Antibody variants against an ArsR family regulator

The target is an ArsR family transcriptional regulator from Coprothermobacter: MSDYSNEQLLKDEMLVCNLADFFDIFGDTSRIKILLALHDKSLPVSSIAELTGLSASAVSHHLSLLRGRRVVKVERKGKYRVYELDDDHVSSVLKMAISHIQEVK

The starting antibody Fv, numbered sequentially along each chain: VH: QVQLVQSGAEVKKPGASVKVSCKASGYTFTYHIMHWVRQAPGQGLEWMGTIEPYFGYPNYAQKFQGRVSMTRDTSTSTVYMELSSLRYEDTAVYYCAREMEPPPDNPDLAVDFILAYWGQGTLVTVSS VL: QSVLTQPASVSGSPGQSITISCTGTSSDVGNFNSVSWYQQHPGKAPKLMIYEVDERASGVSSRFSGSKSGNTASLTISGLQAEDEADYYCFSYLSNYIYVFGGGTKLTVL

A model of the two together, with the target as the first chain:
Amino acid sequence: MSDYSNEQLLKDEMLVCNLADFFDIFGDTSRIKILLALHDKSLPVSSIAELTGLSASAVSHHLSLLRGRRVVKVERKGKYRVYELDDDHVSSVLKMAISHIQEVK
Amino acid sequence: QVQLVQSGAEVKKPGASVKVSCKASGYTFTYHIMHWVRQAPGQGLEWMGTIEPYFGYPNYAQKFQGRVSMTRDTSTSTVYMELSSLRYEDTAVYYCAREMEPPPDNPDLAVDFILAYWGQGTLVTVSS
Amino acid sequence: QSVLTQPASVSGSPGQSITISCTGTSSDVGNFNSVSWYQQHPGKAPKLMIYEVDERASGVSSRFSGSKSGNTASLTISGLQAEDEADYYCFSYLSNYIYVFGGGTKLTVL
């Protein structure tokens, strides 16, 4: 977390917009499944599709936008790509959200 | 059929800005990252950056940071590249290019950042 | 340095085979099958010919082939034809979303 004061954060229009856009990533069931599948793993499209029950085409679509948004990163294994979460922050957001949802139960 | 149709040629003075458009058709616009590449007269190809069209999130080559803005309009399936503080050396043909889709029989093949579809190019001339 | 090095020009006669090289480092060519090749005729947009070192793009003649050895990728054109006269660029993904084109090679068909 930044050392910024709340007043400084509110004045940073670009940050606030980017933060809202970041949370929109989690507003899609297919993207949540993909992000959960990649938790502590590096996986190719076909493995993600198998784990999530999504088609390879749908997985590729979501990974393209996640890569463009720098939420996932790609590593190359020969001719093939494997995907992983770009850092631990995505996993932490999911964990906190899951904990909250399970408390309301 | 994938088509990328760019805006027409432009003549600008040093210090001005130019905004080039690239209208996409024949595919689901928000599904594929768009690249911008330029080519100065008699020179090679130079990668400028990308726009992720679903969220509108750009990534720029460091050389262009601070001078370039890449945006999109999902209602018209159009991406834009705006270059400001133009210099004579910015005279070039500017291309949009879309990433390749994986072959149906090999979805794990690395095809992202493979530039399979290109616009016709837009000549931007910077002169006094 | 992540510049991909290509010869400035190559030439051949109709019917011959020619090879265009693209030399990089172990991080851009040697360790990754990420090299792609583009053909560009004068006044036209580039056209994808070969991707991932040796995969032919759809509709590209089997006369075009790609290979890699060490830190050098190669584009080979067999049965050279007049319409093959063009500029050829290699392109590679490096790391952390860094992309680089080679300097380009002008092929002349004599």

All structures and binding effects here are computed, and none has been tested by experiment.

1. Q: In which direction does heavy-chain tyrosine 57 to phenylalanine push predicted binding? A: Nowhere; it stays about level, and the starting design is kept. In CDR-H2, Tyr57 rests against target Arg69. Phenylalanine keeps that contact and also reaches target Arg70, so the tyrosine hydroxyl appears dispensable.

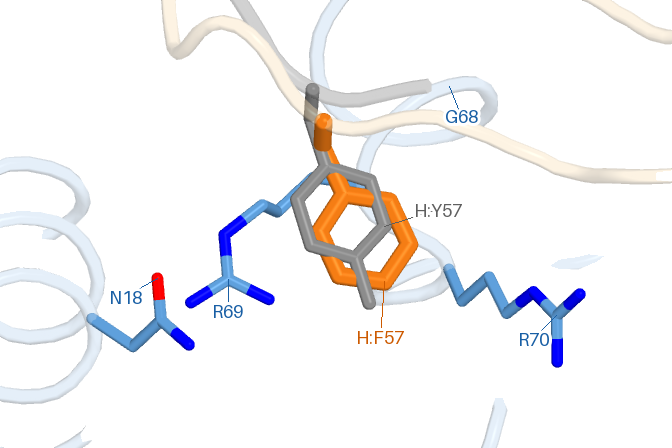
Heavy-chain tyrosine 57 (gray) to phenylalanine (orange), with target Gly68, Arg69 and Arg70 in blue. These views use one predicted model apiece and draw its polar contacts as dashes; the text follows the consensus of the predictions, so the two can differ.

2. Q: At a best estimate, does heavy-chain proline 102 to threonine strengthen, weaken or preserve binding? A: Strengthens, by this estimate, making this the best design so far. Pro102 in CDR-H3 only grazes target Ser60 and Arg81, whereas threonine sits against Ser60, and heavy-chain Pro107 gains contact with target Val45. A small polar side chain probably suits the serine, and removing proline may let the loop settle.

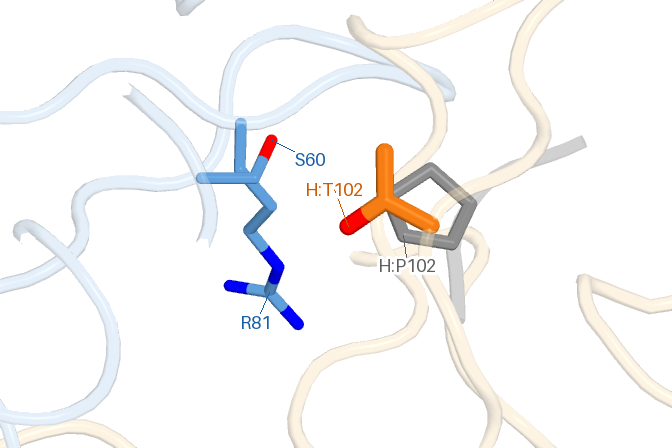
Heavy-chain proline 102 to threonine, with target Ser60 and Arg81.

3. Q: Should I worry that heavy-chain phenylalanine 113 to glycine might harm binding? A: Yes, binding is predicted to worsen, so Phe113 stays. Its ring in CDR-H3 lies against target Val74, while glycine makes no lasting contact. New contacts with target arginines elsewhere do not compensate. Lost hydrophobic bulk or a floppier loop could be responsible.

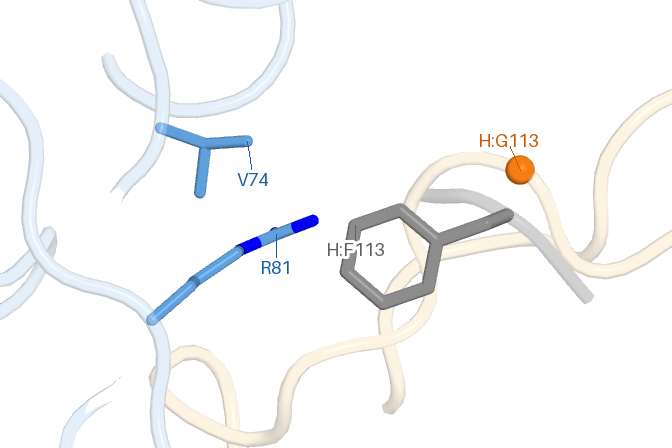
Heavy-chain phenylalanine 113 to glycine, with target Val74 and Arg81.

4. Q: Which way does predicted affinity move with heavy-chain tyrosine 31 to threonine? A: It hardly moves, and the substitution is not kept. Both residues touch target His61 from CDR-H1, suggesting that this contact needs no aromatic ring. Heavy-chain Pro107 loses its contact with target Val45 at no evident cost.

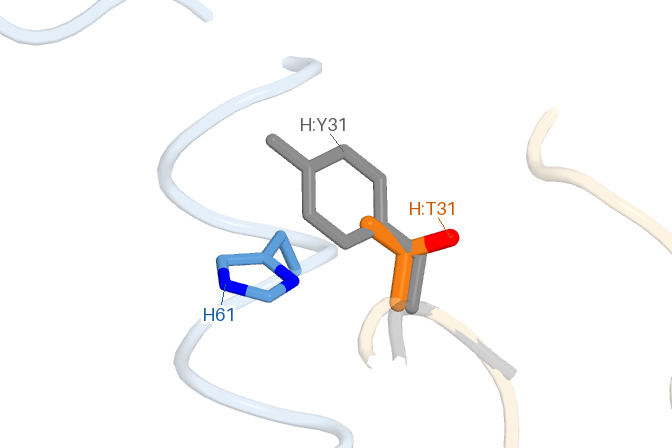
Heavy-chain tyrosine 31 to threonine, with target His61.

5. Q: Do heavy-chain threonine 30 to serine and tyrosine 57 to glutamine together strengthen binding? A: No, predicted binding gets weaker, and both are dropped. Position 30 in CDR-H1 only skims the target with either residue. Gln57 merely brushes target Gly68 and Arg69, where tyrosine lay against the arginine. Losing that flat ring is a plausible cause, though the paired substitutions cannot be separated.

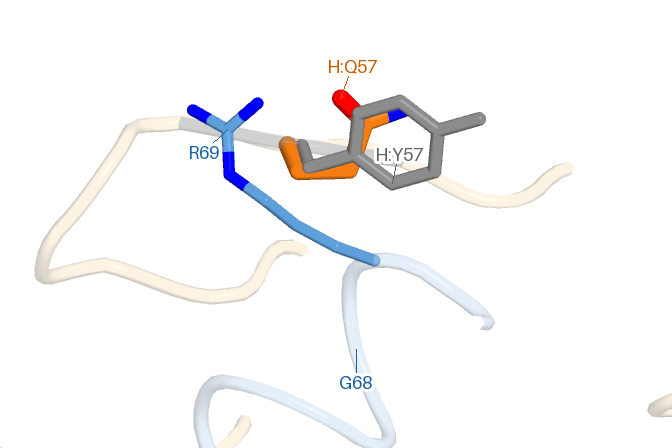
Heavy-chain tyrosine 57 to glutamine, with target Gly68 and Arg69.

6. Q: With heavy-chain glutamate 52 to lysine and proline 107 to leucine, is predicted binding stronger or weaker? A: Much weaker, and neither is kept. Glu52 in CDR-H2 had contacted target Leu65 and Gly68, and Pro107 in CDR-H3 target Val45 and Ala56. The variant yields no reliable bound structure. Lysine brings positive charge toward an arginine-rich surface, and leucine may reshape the loop; either could be at fault.

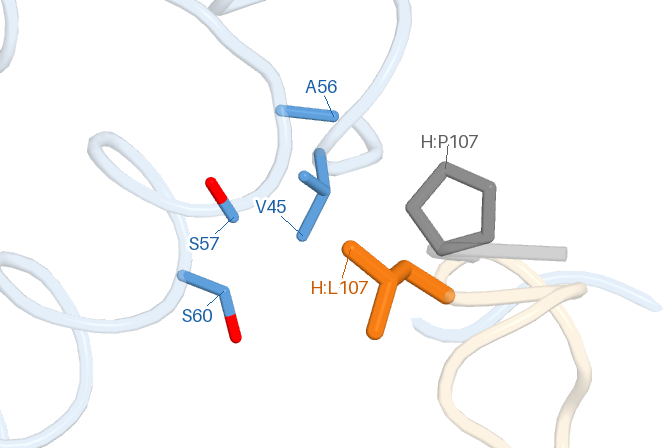
Heavy-chain proline 107 to leucine, with target Val45, Ala56, Ser57 and Ser60.

7. Q: In which direction do heavy-chain tyrosine 57 to leucine and light-chain tyrosine 99 to lysine push predicted binding? A: Sharply downward, so both tyrosines stay. The complex cannot be modelled with confidence. The substitutions remove the ring against target Arg69 and replace a CDR-L3 residue that hydrogen-bonds to target Arg67 with one that could repel it. Their separate costs are unknown.

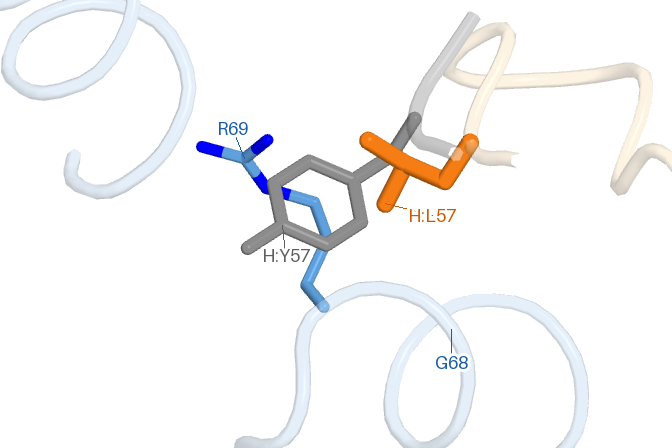
Heavy-chain tyrosine 57 to leucine, with target Gly68 and Arg69.

8. Q: Are heavy-chain aspartate 108 to glutamate and light-chain asparagine 33 to alanine expected to strengthen, weaken or preserve binding? A: Weaken, by this estimate, and the pair is set aside. In CDR-H3, Glu108 keeps aspartate's hydrogen bonds to target Ser46 and the backbone of Val45 and Ser46, but trades packing on Pro44 for Val45. In CDR-L1, where Asn33 had no steady contact, the Ala33 backbone bonds to target Arg76. The contacts do not clearly explain the decline, although glutamate may be too long.

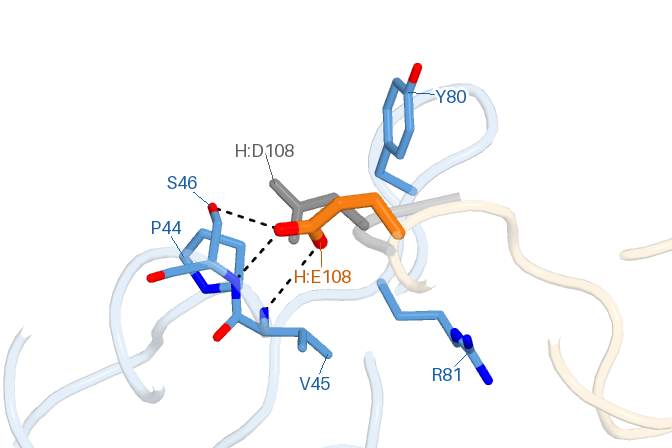
Heavy-chain aspartate 108 to glutamate, with target Pro44, Val45, Ser46 and Tyr80.

9. Q: Is there reason to fear for binding with heavy-chain aspartate 112 to tyrosine? A: Yes, binding is predicted to worsen greatly, so Asp112 stays. This CDR-H3 residue forms a salt bridge with target Arg67 and a hydrogen bond with target Tyr83. With tyrosine, no dependable binding arrangement emerges. A compact negative charge likely suits this basic patch far better than a bulky neutral ring.

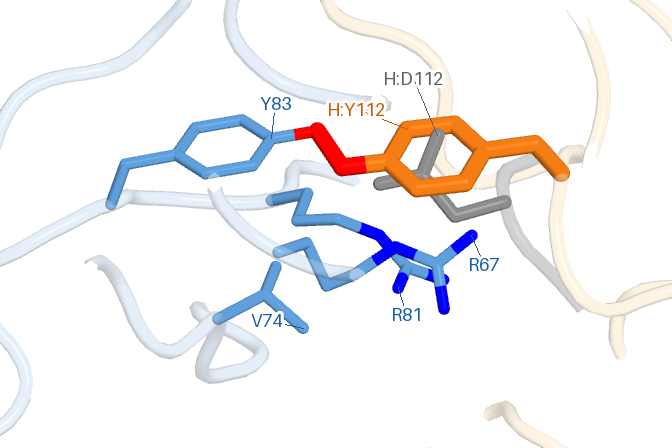
Heavy-chain aspartate 112 to tyrosine, with target Arg67, Arg81 and Tyr83.

10. Q: Which direction does predicted affinity move with heavy-chain phenylalanine 55 to histidine? A: Upward, and this becomes the best design so far. Phe55 in CDR-H2 lies against target Asp24, Arg31, Leu65 and Arg69. Histidine gives up Arg31 and Leu65, keeps the others, reaches target Asp21 and hydrogen-bonds to Asp24. A polar ring probably suits these aspartates better than a purely hydrophobic one.

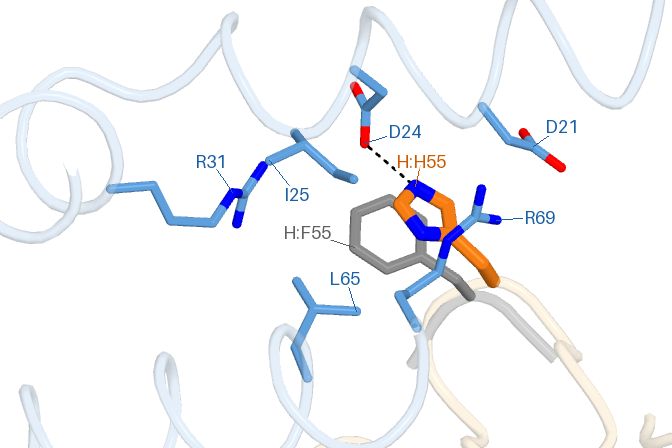
Heavy-chain phenylalanine 55 to histidine, with target Asp21, Asp24, Leu65 and Arg69.

11. Q: Do heavy-chain histidine 32 to phenylalanine and alanine 110 to leucine strengthen binding? A: Yes, in the prediction, and both enter the best design so far. Position 32 in CDR-H1 still only grazes target His61 and Ser64. Leu110 in CDR-H3, like alanine, contacts target Arg76 and Arg81 and makes a backbone hydrogen bond with target Lys79. Light-chain Glu52 gains a salt bridge with Arg76, though light-chain Lys68 brings a like charge near it. Leucine may cover the arginine stems more fully, but neither substitution can be credited alone.

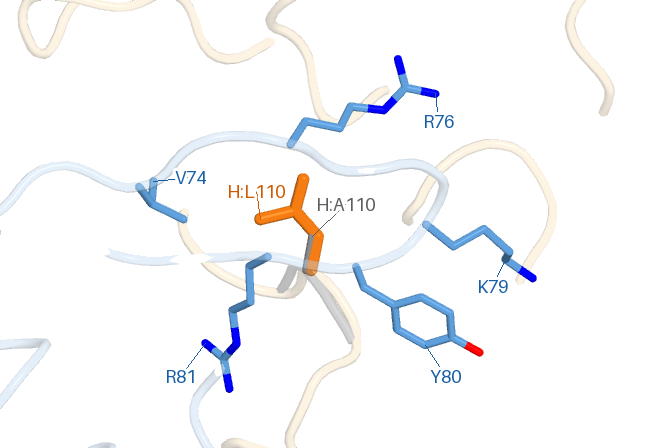
Heavy-chain alanine 110 to leucine, with target Arg76, Lys79 and Arg81.

12. Q: Which word fits predicted binding with light-chain glycine 30 to arginine: stronger or weaker? A: Neither; it is about equal, and glycine stays. Arginine gives this previously unengaged CDR-L1 position a salt bridge with target Glu75. CDR-H3 contacts shift too, and heavy-chain Leu110 loses its backbone bond to target Lys79. The gains and losses may cancel.

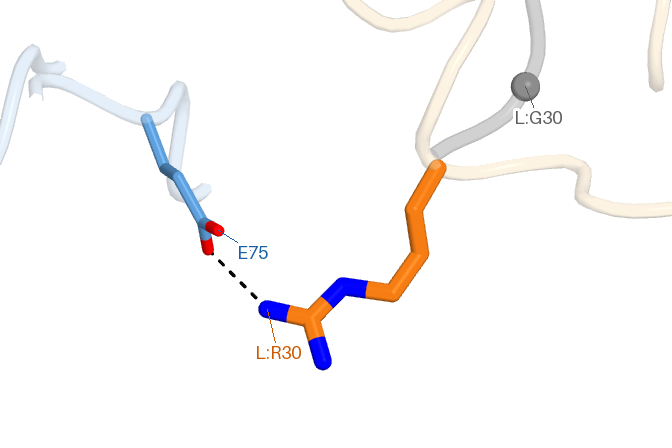
Light-chain glycine 30 to arginine, with target Glu75 and the old binder laid onto the new pose.

13. Q: In which direction does heavy-chain valine 111 to leucine push predicted binding? A: Downward, so Val111 is retained. Both residues make only glancing contact with target Arg81, leaving the decline unexplained by contacts. Valine, which branches close to the backbone, may help hold CDR-H3 in shape.

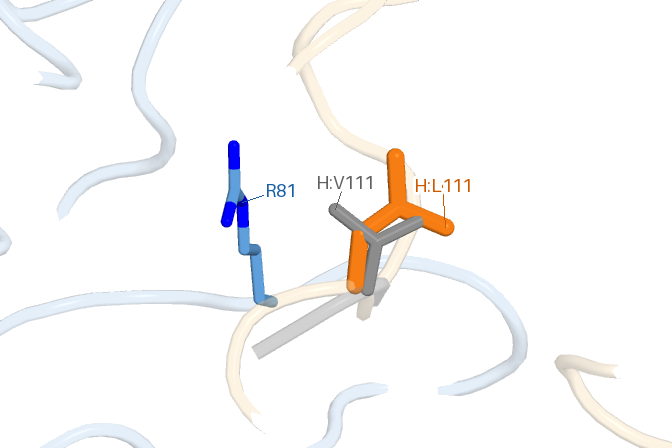
Heavy-chain valine 111 to leucine, with target Arg81.

14. Q: What is the best estimate for heavy-chain aspartate 108 to tyrosine: does it strengthen, weaken or preserve binding? A: It weakens predicted binding greatly and is discarded. Asp108 nestles against target Pro44, Ser46 and Tyr80, hydrogen-bonding to Val45, Ser46 and the backbone of Arg81. Tyrosine loses those bonds and only brushes Ser46, while heavy-chain Thr102 and Leu110 also lose contacts. The ring seems too large for the site.

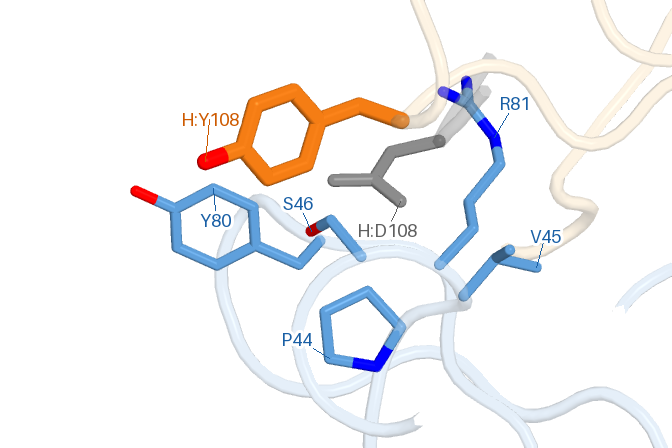
Heavy-chain aspartate 108 to tyrosine, with target Pro44, Val45, Ser46, Tyr80 and Arg81.

15. Q: Should I be concerned about heavy-chain aspartate 108 to asparagine with light-chain glycine 30 to arginine? A: No, predicted binding is about unchanged, and the best design so far stands. Asn108 preserves the hydrogen bonds to target Val45, Ser46 and Arg81, while Arg30 makes no steady contact this time. Since Arg30 alone is also neutral, size and hydrogen bonding probably matter more than charge at position 108.

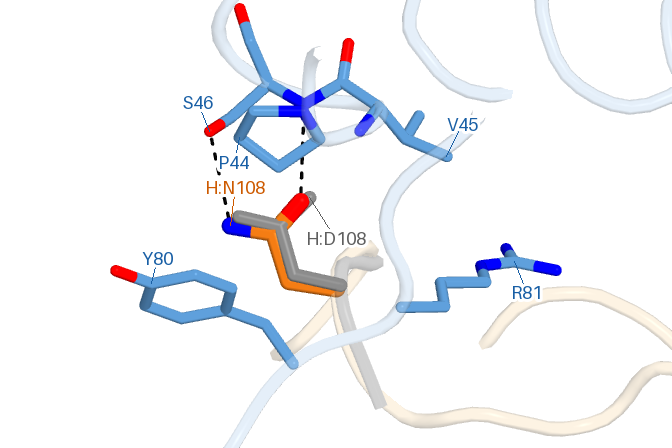
Heavy-chain aspartate 108 to asparagine, with target Val45, Ser46, Tyr80 and Arg81.

16. Q: Which way does predicted affinity move with heavy-chain threonine 102 to tyrosine and phenylalanine 113 to tryptophan? A: Downward, and neither is carried forward. Thr102 by now hydrogen-bonds to target Ser60 and Arg81; tyrosine loses these bonds and instead lies along target Ala56, Ser57 and Ser60. Trp113 keeps phenylalanine's contact with target Val74 but loses Arg67. Heavy-chain Leu110 also loses contacts, so either larger ring may be displacing the loop.

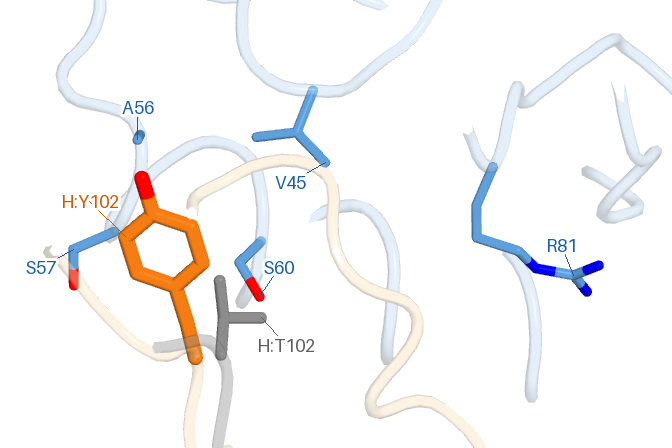
Heavy-chain threonine 102 to tyrosine, with target Ala56, Ser57, Ser60 and Arg81.

17. Q: Does light-chain tyrosine 93 to serine strengthen binding? A: No, predicted binding stays about the same, and tyrosine is kept. Neither residue steadily touches the target from this CDR-L3 position. Heavy-chain Phe113 loses contact with target Val74 without evident penalty, suggesting that its value goes beyond that one contact.

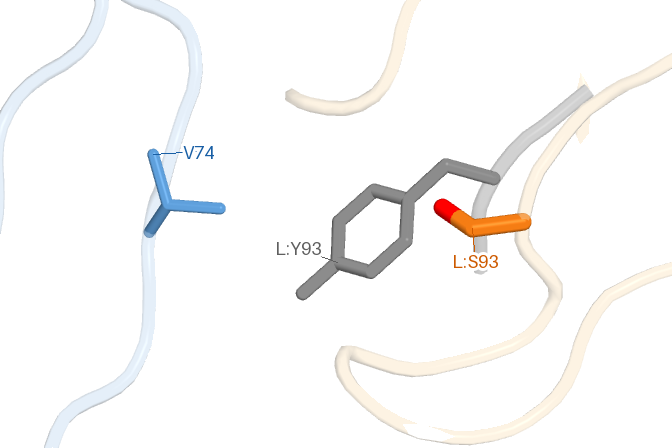
Light-chain tyrosine 93 to serine, with target Val74.

The best design overall is variant 11, with a confidently modelled interface and far better predicted binding than the start. It carries four heavy-chain substitutions: histidine 32 to phenylalanine, phenylalanine 55 to histidine, proline 102 to threonine and alanine 110 to leucine.

Its sequence is: VH: QVQLVQSGAEVKKPGASVKVSCKASGYTFTYFIMHWVRQAPGQGLEWMGTIEPYHGYPNYAQKFQGRVSMTRDTSTSTVYMELSSLRYEDTAVYYCAREMETPPDNPDLLVDFILAYWGQGTLVTVSS VL: QSVLTQPASVSGSPGQSITISCTGTSSDVGNFNSVSWYQQHPGKAPKLMIYEVDERASGVSSRFSGSKSGNTASLTISGLQAEDEADYYCFSYLSNYIYVFGGGTKLTVL

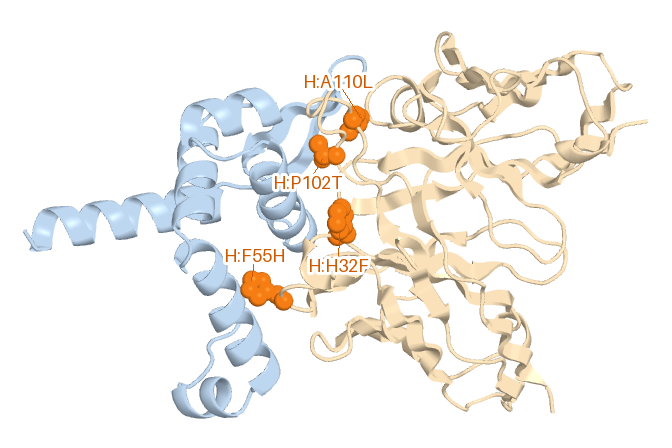
The final complex, with the target pale blue, the binder pale orange and the side chains that differ from the start as orange spheres.

The predictions favor a binder that meets this target's basic surface with acidic side chains: heavy-chain Glu99 and Asp112 at target Arg67, Asp112 also at target Arg81, and light-chain Glu52, Asp54 and Glu55 around target Arg76 and Lys79. CDR-H3 carries much of the interface. It favors a short hydrogen-bonding residue, aspartate or asparagine, at 108 for target Val45 and Ser46, threonine at 102 for target Ser60, valine at 111 and phenylalanine at 113. In CDR-H2, the predictions favor histidine at 55 for target Asp24 and an aromatic ring at 57 for target Arg69. Heavy-chain Phe32 and Leu110 are supported only as a pair.

The substitutions to avoid, by these estimates, are tyrosine at heavy-chain 108 or 112, leucine at 111 and glycine at 113. Lysines facing the arginine-rich surface, larger rings at heavy-chain 102 and 113, glutamate at 108 and nonaromatic residues at 57 are also suspect, though each appears only alongside another substitution.